Antibody variants against the WGR domain of soybean PARP3

A glutamate on a β-strand, met by serine, asparagine and arginine residues of the antibody, is the most distinctive residue of this site on the WGR domain of the protein ADP-ribosyltransferase PARP3 from Glycine max. All structures and binding effects described here are computed predictions, not experimental observations.

Target sequence: GGKIFERDGILYNCAFSVCDQGRGLNDYCVMQLIVVPENRLHLYFKKGRVGDDPNAEERLEEWDNVDGALKEFVRLFEEITGNEFEPWEREKKFQKKPLKF

Starting antibody Fv: VH: QVQLVQSGAEVKKPGASVKVSCKASGYTFTYNSMHWVRQAPGQGLEWMGRINPRVGYTKYAPRLQDRVTMTRDTSTSTVYMELSSLRSEDTAVYYCARDYSSYIDYWGQGTTVTVSS VL: DVVMTQSPLSLPVTLGQPASISCKSSQSLLSDNGDTVLNWFQQRPGQSPRRLIYEASKRASGVPDRFSGSGSGTDFTLKISRVEAEDVGVYYCMQNLQSPFTFGQGTRLEIK

The two are predicted to dock like this:
Amino acid sequence: GGKIFERDGILYNCAFSVCDQGRGLNDYCVMQLIVVPENRLHLYFKKGRVGDDPNAEERLEEWDNVDGALKEFVRLFEEITGNEFEPWEREKKFQKKPLKF
Amino acid sequence: QVQLVQSGAEVKKPGASVKVSCKASGYTFTYNSMHWVRQAPGQGLEWMGRINPRVGYTKYAPRLQDRVTMTRDTSTSTVYMELSSLRSEDTAVYYCARDYSSYIDYWGQGTTVTVSS
Amino acid sequence: DVVMTQSPLSLPVTLGQPASISCKSSQSLLSDNGDTVLNWFQQRPGQSPRRLIYEASKRASGVPDRFSGSGSGTDFTLKISRVEAEDVGVYYCMQNLQSPFTFGQGTRLEIK
Repeated sequence: GGKIFERDGILYNCAFSVCDQGRGLNDYCVMQLIVVPENRLHLYFKKGRVGDDPNAEERLEEWDNVDGALKEFVRLFEEITGNEFEPWEREKKFQKKPLKF
Repeated sequence: QVQLVQSGAEVKKPGASVKVSCKASGYTFTYNSMHWVRQAPGQGLEWMGRINPRVGYTKYAPRLQDRVTMTRDTSTSTVYMELSSLRSEDTAVYYCARDYSSYIDYWGQGTTVTVSS
Repeated sequence: DVVMTQSPLSLPVTLGQPASISCKSSQSLLSDNGDTVLNWFQQRPGQSPRRLIYEASKRASGVPDRFSGSGSGTDFTLKISRVEAEDVGVYYCMQNLQSPFTFGQGTRLEIK
């Protein structure tokens, strides 16, 4: 539970999937910044294969600094997708990349 | 399986300091804050403070803030709580407790600190 | 500071009978994100506390379904539908909304 962090019209809630039966891929990734009390954020990250949830990589981090949490979210987004997370640039420049989300 | 293993019992005189350690395993140490909570004999639980081990951010209970210091060593996945200017009223079992998703989920075994003349 | 008040402080119960423990906060525990930031813990004699209930009503992994939490705002209840011998101990509520985080005084559950 919890409310998704929003700043400047951007909701920090991303879900990705890739399905390629020819290569045996059926993976998902979820990334969220969750608002918690006392000016904190939780960074949630889950990455796994559809139907294999017990082996999914899962990460929930507490951040006492909003700007720090935002920087880490952006870093993870770019690592996972291969695209920049600039809000305006993301909408114009997002490219589906091989072996990325 | 998260485990929190604390240092052994301590006997101290009034005016001294005590430093209790809590070694974490079974999760990524820097992801979650660690609380310290104490319990005087026959009494309830008192929150002392928390440390976020990422950069060492701390928040202390106002009653104790002048005497408590919490630190961590990320290379050993260990948090420390130091209480100075000890009084007999500080006799208690001291617990570390992990925060997960804004709730305490695991507790250490406790460390008995006895302050006596 | 948010004051947490438990009642009763002592609760003798006959085996197999229900038990109910009240926890009342001095201000709402509903956070801006819609979560109710309240835990319940059980401390058996000679042991560390263990988590029973988080977010007011969610049972922690490994906690028997005879334990349930309910409530919202300032009024919360922990219920045990049928008390067993292993349930002896002290039960604490805790708020995690606002520093300093605070516990209720504890409710000692004993078998008559």

The prefixes H: and L: mark heavy- and light-chain residues, numbered sequentially along each chain. Target residues have no prefix, and the glutamate above is Glu62. Each candidate is made from, and compared with, the best design so far, called the reference.

Mutating H:Asn52 to Lys gives a large predicted loss. In CDR-H2, the asparagine hydrogen-bonds to Asp64 and the backbone of Glu62. Lysine might seem suited to this acidic patch, but it is probably too long to reproduce those bonds, and the candidate cannot be placed reliably on the target.

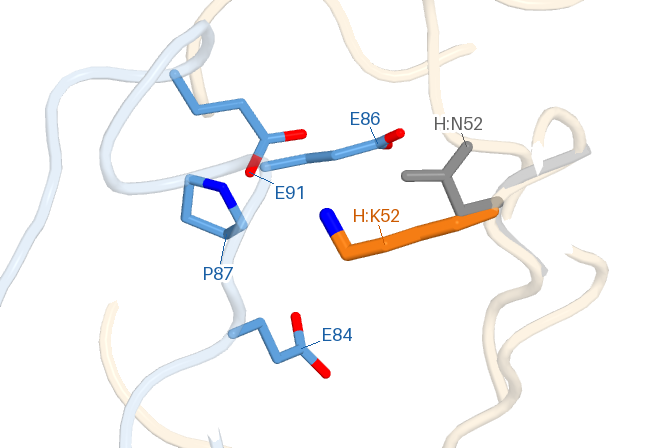
H:Asn52 to Lys near Glu84, Glu86 and Glu91, reference superposed, with the old side chain gray, the new one orange and target residues blue. Here and below, any dashes link polar atoms that lie close in one sampled model; only those that persist from model to model count as bonds in the text.

With H:Tyr100 to Phe, H:Ser102 to Thr and L:Gln98 to His, the modelled interaction gets much weaker. The tyrosine originally rests against Leu60, the serine grazes Val36, Arg40 and His42, and the glutamine skims Glu38. These modest contacts do not explain so large an effect, and the new binding geometry is uncertain.

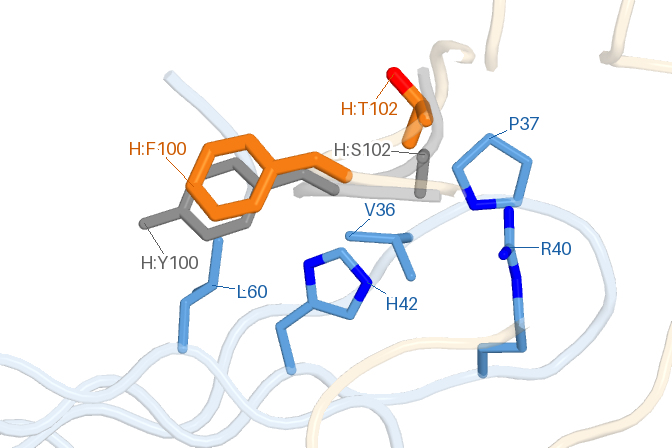
H:Tyr100 to Phe and H:Ser102 to Thr, with Val36, Arg40, His42 and Leu60.

The candidate combining H:Arg54 to His, L:Asp35 to Tyr and L:Ser99 to Val is expected to be a far weaker binder. In the reference, the arginine forms a salt bridge with Glu61 and lies against Trp63, the serine hydrogen-bonds to Glu38, and the aspartate brushes Gly1 and Gly2. No dependable pose emerges. Histidine's shorter reach and valine's lack of a hydroxyl may both contribute.

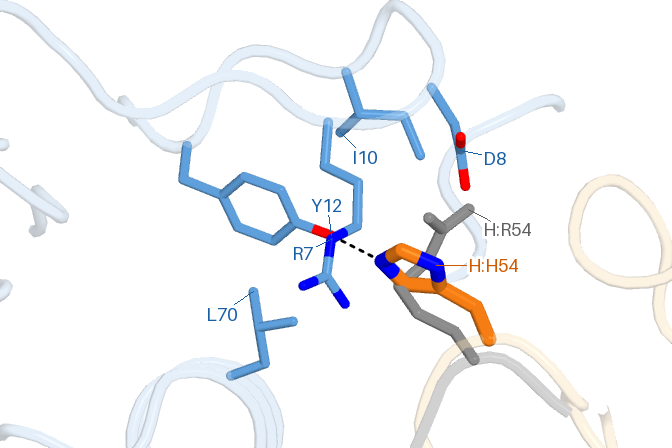
H:Arg54 to His near Arg7, Asp8 and Tyr12, reference superposed.

H:Tyr31 to Met, H:Arg54 to Gly and H:Ser101 to Thr together bring a large predicted loss. They remove the ring lying against Arg59 and Glu61 and the charge paired with Glu61, and alter a marginal contact with His42 and Leu60. The resulting placement is unreliable, and the effects cannot be separated.

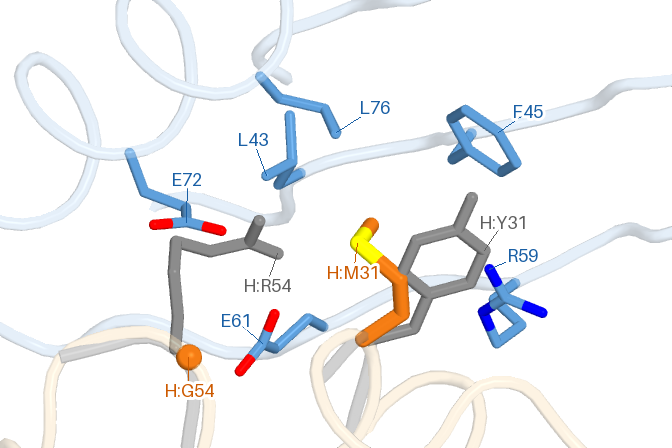
H:Tyr31 to Met and H:Arg54 to Gly near Phe45, Arg59 and Glu61, reference superposed.

Combining H:Asn52 to Ser, H:Arg54 to Asn and L:Ser99 to Thr makes the modelled interaction far weaker. All three positions stay polar, yet the model finds no convincing arrangement. The original bonds to Glu61, Glu62, Asp64 and Glu38 may depend on length, shape and charge as well as polarity.

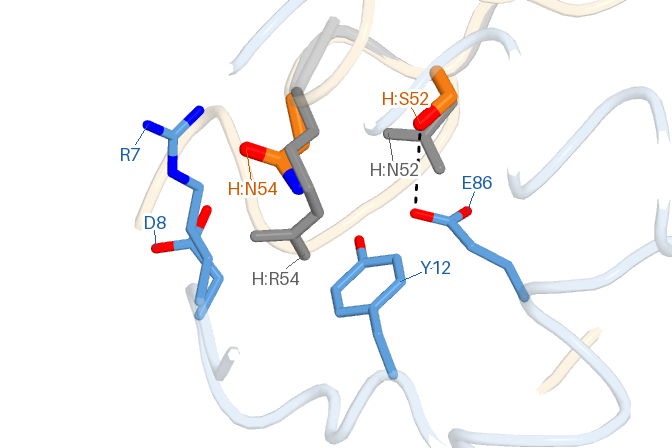
H:Asn52 to Ser and H:Arg54 to Asn near Arg7, Asp8 and Glu86, reference superposed.

For H:Tyr31 to Lys, H:Asn32 to Ala and L:Leu97 to Arg, the result is a predicted loss. The lysine only grazes Leu60, the alanine gives up a hydrogen bond to that residue's backbone, and the arginine trades packing against Pro37 for a backbone bond with Glu38. New salt bridges form elsewhere, to Glu38 and Arg40, but apparently do not compensate, and H:Arg50 loses its pairing with Glu62.

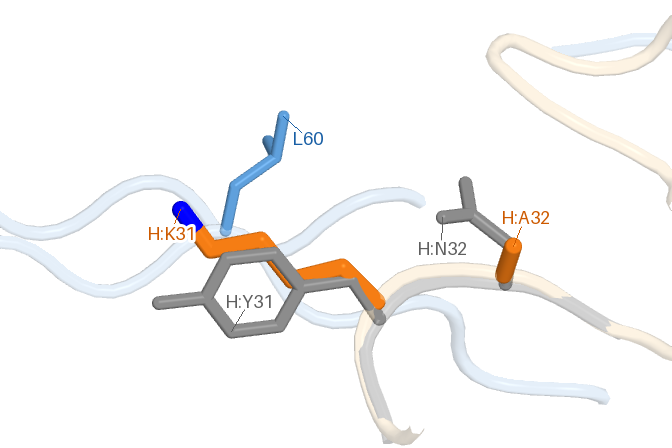
H:Tyr31 to Lys and H:Asn32 to Ala near Leu60, reference superposed.

A candidate carrying H:Ser33 to His, H:Asn52 to Tyr and L:Asp35 to His is expected to be a weaker binder. It sits differently on the target, with H:His33 against Glu89, H:Tyr52 against Glu86 and Trp88, and L:His35 against Lys92. The heavy-chain rings plausibly do not fit where smaller residues bonded to Glu62.

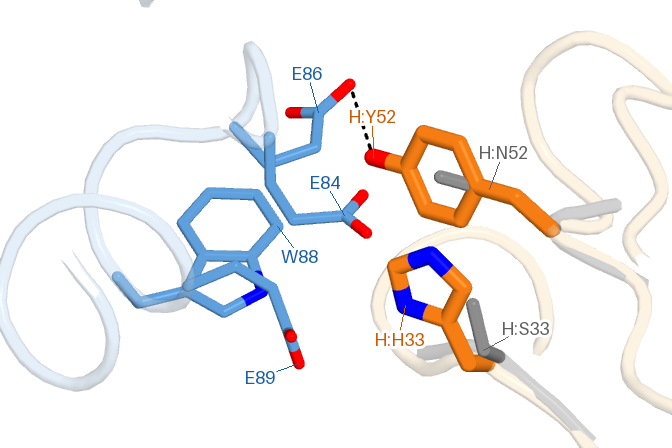
H:Ser33 to His and H:Asn52 to Tyr near Glu86, Trp88 and Glu89, reference superposed.

H:Arg50 to Thr, L:Ser31 to Phe and L:Asn96 to Gln weaken the modelled interaction. The original light-chain residues make only glancing contact with Pro37 and Arg40, whereas the arginine forms salt bridges with Glu62 and Asp64. Losing these may outweigh relief from its repulsion with Arg40, although the new geometry is too uncertain to tell.

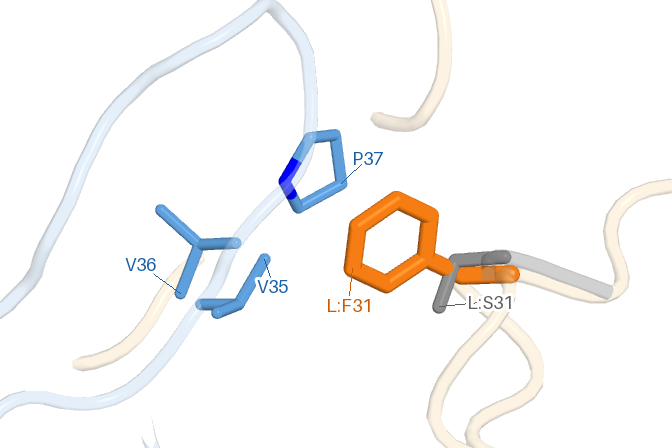
L:Ser31 to Phe, with Val35, Val36 and Pro37.

L:Asp35 to Asn leaves predicted binding about the same. Either side chain just reaches the start of the target chain, suggesting that charge matters little here. Contacts of H:Arg50 with Glu62 and L:Asn33 with Lys3 drop out without evident cost. The starting design is still the reference.

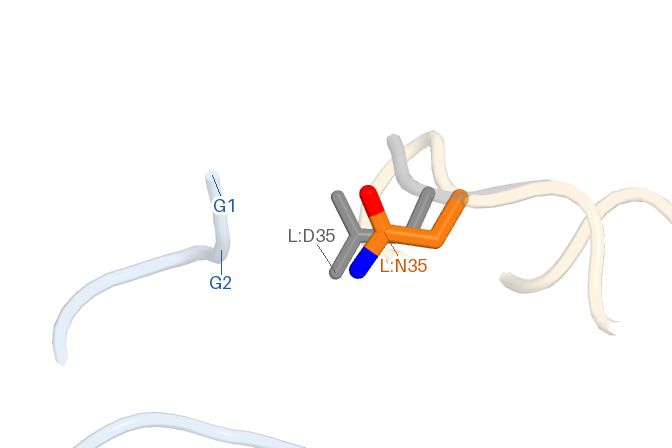
L:Asp35 to Asn, with Gly1 and Gly2.

Changing H:Asp99 to Glu yields a predicted gain. This CDR-H3 carboxylate stays near the like-charged Glu62 but now forms a salt bridge with Arg40. In this version of the loop, the extra methylene probably helps it reach the arginine. The candidate becomes the reference.

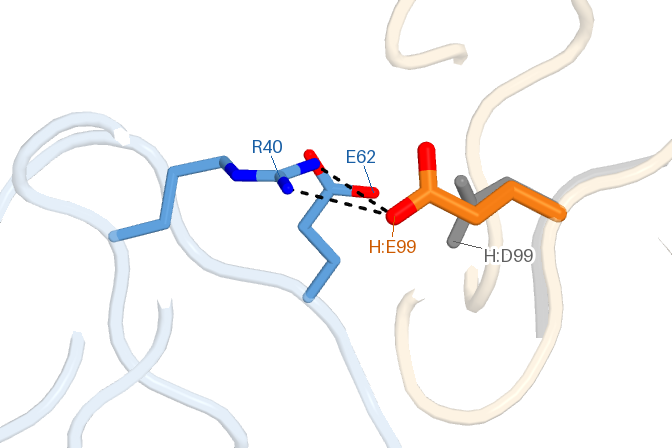
H:Asp99 to Glu, with Arg40 and Glu62.

On that background, H:Arg54 to His, L:Asp35 to Tyr and L:Ser99 to Ile cause a large predicted loss. The reference arginine engages Glu61, Trp63 and the Glu62 backbone, and the serine bonds to Glu38. As with the similar valine-containing candidate, no trustworthy pose is found, perhaps because these polar anchors are missing.

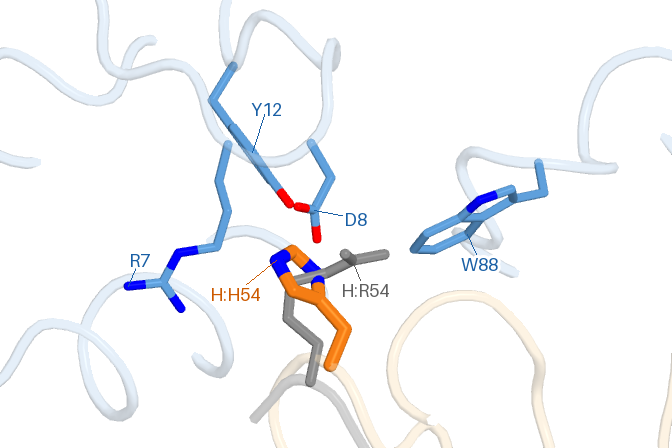
H:Arg54 to His near Arg7, Asp8, Tyr12 and Trp88, reference superposed.

After L:Phe101 to Tyr, the modelled interaction is essentially unchanged in strength. The tyrosine hydrogen-bonds to Glu38, which the phenylalanine scarcely reaches. That bond may only repay the cost of taking both polar groups away from water. The reference keeps phenylalanine.

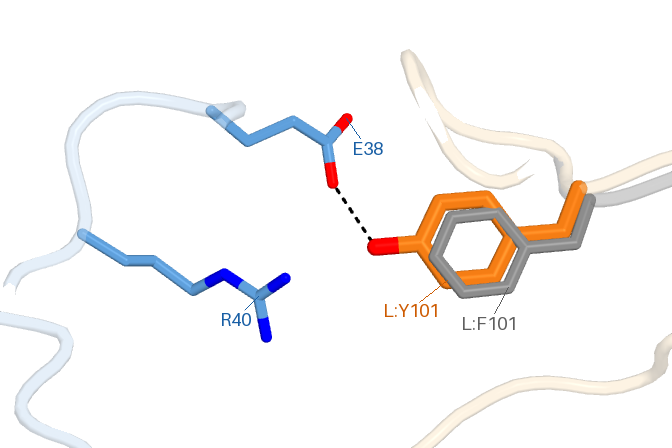
L:Phe101 to Tyr, with Glu38 and Arg40.

With L:Asn33 to Ile, the candidate is expected to bind about as well as the reference. Isoleucine stays against Gly2 and Lys3 and replaces a hydrogen bond to the Val35 backbone with nonpolar contact. Nearby, L:Phe101 settles against Glu38 while L:Leu97 loses its packing with Pro37. The exchanges appear to cancel, and the mutation is not kept.

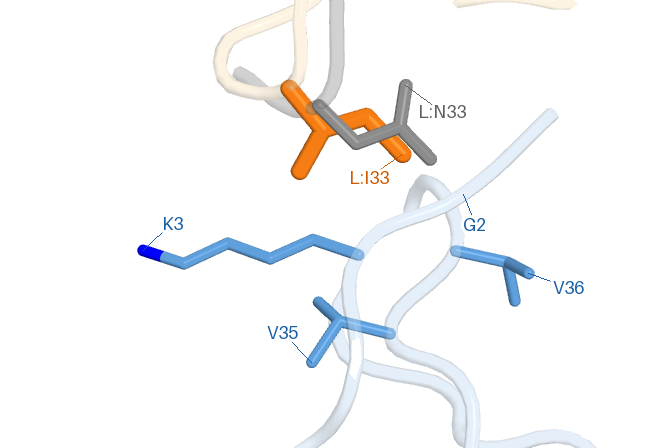
L:Asn33 to Ile, with Gly2, Lys3, Val35 and Val36.

H:Ser101 to Trp, H:Ser102 to Gly and L:Phe101 to Tyr make the modelled interaction stronger. Where H:Ser101 merely skims His42 and Leu60, the indole lies against both, along with Ile34 and Gly1. The glycine remains in light contact and may help the loop accommodate the ring, while L:Tyr101 bonds to Glu38. Elsewhere, H:Tyr103 meets Pro37, and H:Tyr31 gains contact with Leu60 but loses its bonds to Arg59 and Glu62. Since the light-chain mutation alone is neutral, the CDR-H3 pair probably matters, though neither member is tested separately. All three are carried forward.

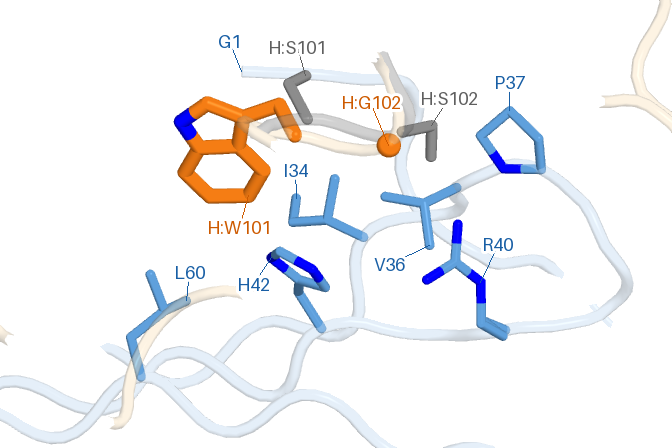
H:Ser101 to Trp and H:Ser102 to Gly near Ile34, Arg40, His42 and Leu60, reference superposed.

H:Tyr103 to Phe produces neither a clear predicted gain nor a loss. Both rings rest on Pro37, so the hydroxyl seems dispensable. H:Trp101 loses contact with Gly1 and Leu60, and L:Leu97 its backbone bond to Glu38, with little apparent effect. The reference retains tyrosine.

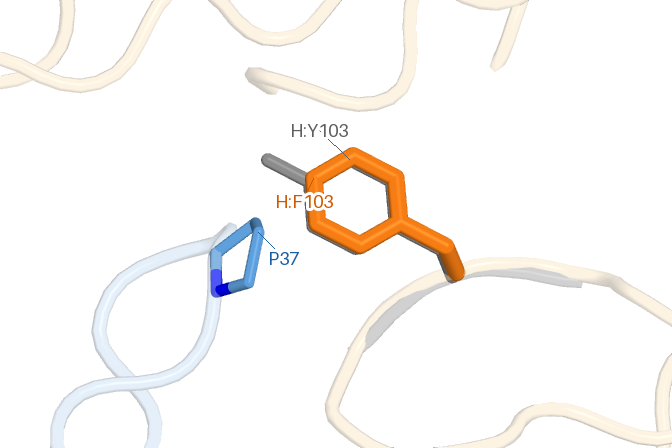
H:Tyr103 to Phe, with Pro37.

The H:Ser33 to Lys candidate is expected to be a much weaker binder. Serine hydrogen-bonds to Glu62 through its backbone and side chain, whereas the lysine variant has no well-defined placement. Despite its complementary charge, lysine probably needs more room than this close approach allows, and it is not retained.

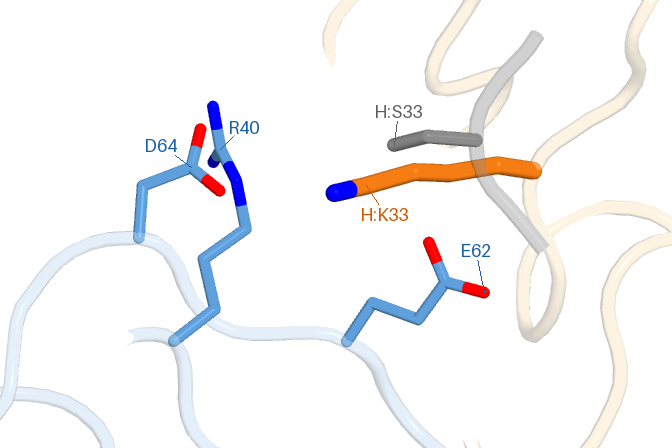
H:Ser33 to Lys, with Arg40, Glu62 and Asp64.

Returning H:Glu99 to Asp gives a slight predicted gain. Aspartate now keeps the salt bridge with Arg40, still near Glu62, and the H:Gly102 backbone gains a hydrogen bond to Arg40, while H:Trp101 leaves Gly1. The altered CDR-H3 may make the longer acid unnecessary, so the preferred length seems to depend on neighboring residues. This candidate becomes the reference.

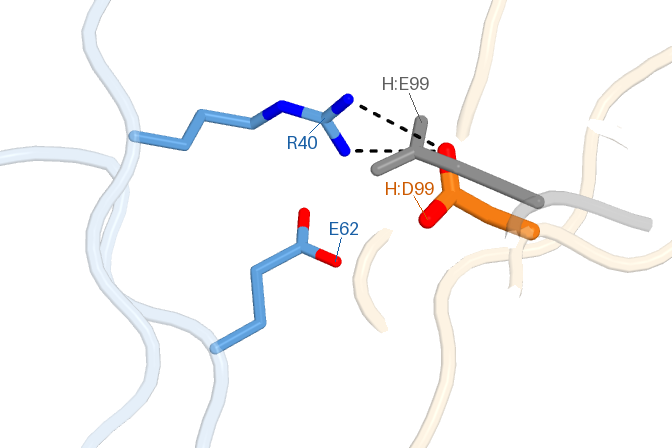
H:Glu99 to Asp, with Arg40 and Glu62.

The best design overall differs from the start by H:Ser101 to Trp, H:Ser102 to Gly and L:Phe101 to Tyr. It is expected to be a far stronger binder than the start, although its interface is predicted with only moderate confidence.

Final sequence: VH: QVQLVQSGAEVKKPGASVKVSCKASGYTFTYNSMHWVRQAPGQGLEWMGRINPRVGYTKYAPRLQDRVTMTRDTSTSTVYMELSSLRSEDTAVYYCARDYWGYIDYWGQGTTVTVSS VL: DVVMTQSPLSLPVTLGQPASISCKSSQSLLSDNGDTVLNWFQQRPGQSPRRLIYEASKRASGVPDRFSGSGSGTDFTLKISRVEAEDVGVYYCMQNLQSPYTFGQGTRLEIK

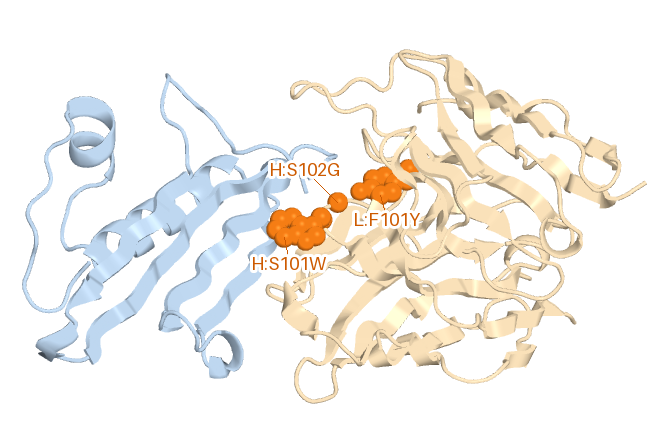
The final complex, with the target pale blue, the binder pale orange and side chains that differ from the start as orange spheres.

The predictions favor compact hydrogen-bonding residues, H:Ser33 and H:Asn52, against Glu62 and Asp64, flanked by H:Arg50 for salt bridges and H:Arg54 along Glu61 and Trp63. At Arg40 they favor an acid at H:99, with aspartate slightly ahead once H:Trp101 and H:Gly102 are present. Aromatic rings supply much of the packing: H:Trp101 over Ile34, His42 and Leu60, H:Tyr31 against Arg59 and Leu60, and either tyrosine or phenylalanine at H:103 against Pro37. Glu38 is held by H:Arg50, H:Lys59, L:Tyr101 and the L:Leu97 backbone, while the rim tolerates isoleucine at L:33 or asparagine at L:35.

The clearest thing to avoid, by these predictions, is lysine at H:33 or H:52, where fit appears to count for more than complementary charge. Replacing H:Tyr31, H:Arg50, H:Arg54, H:Tyr100 or L:Ser99 also accompanies predicted losses, though each is changed only alongside other mutations.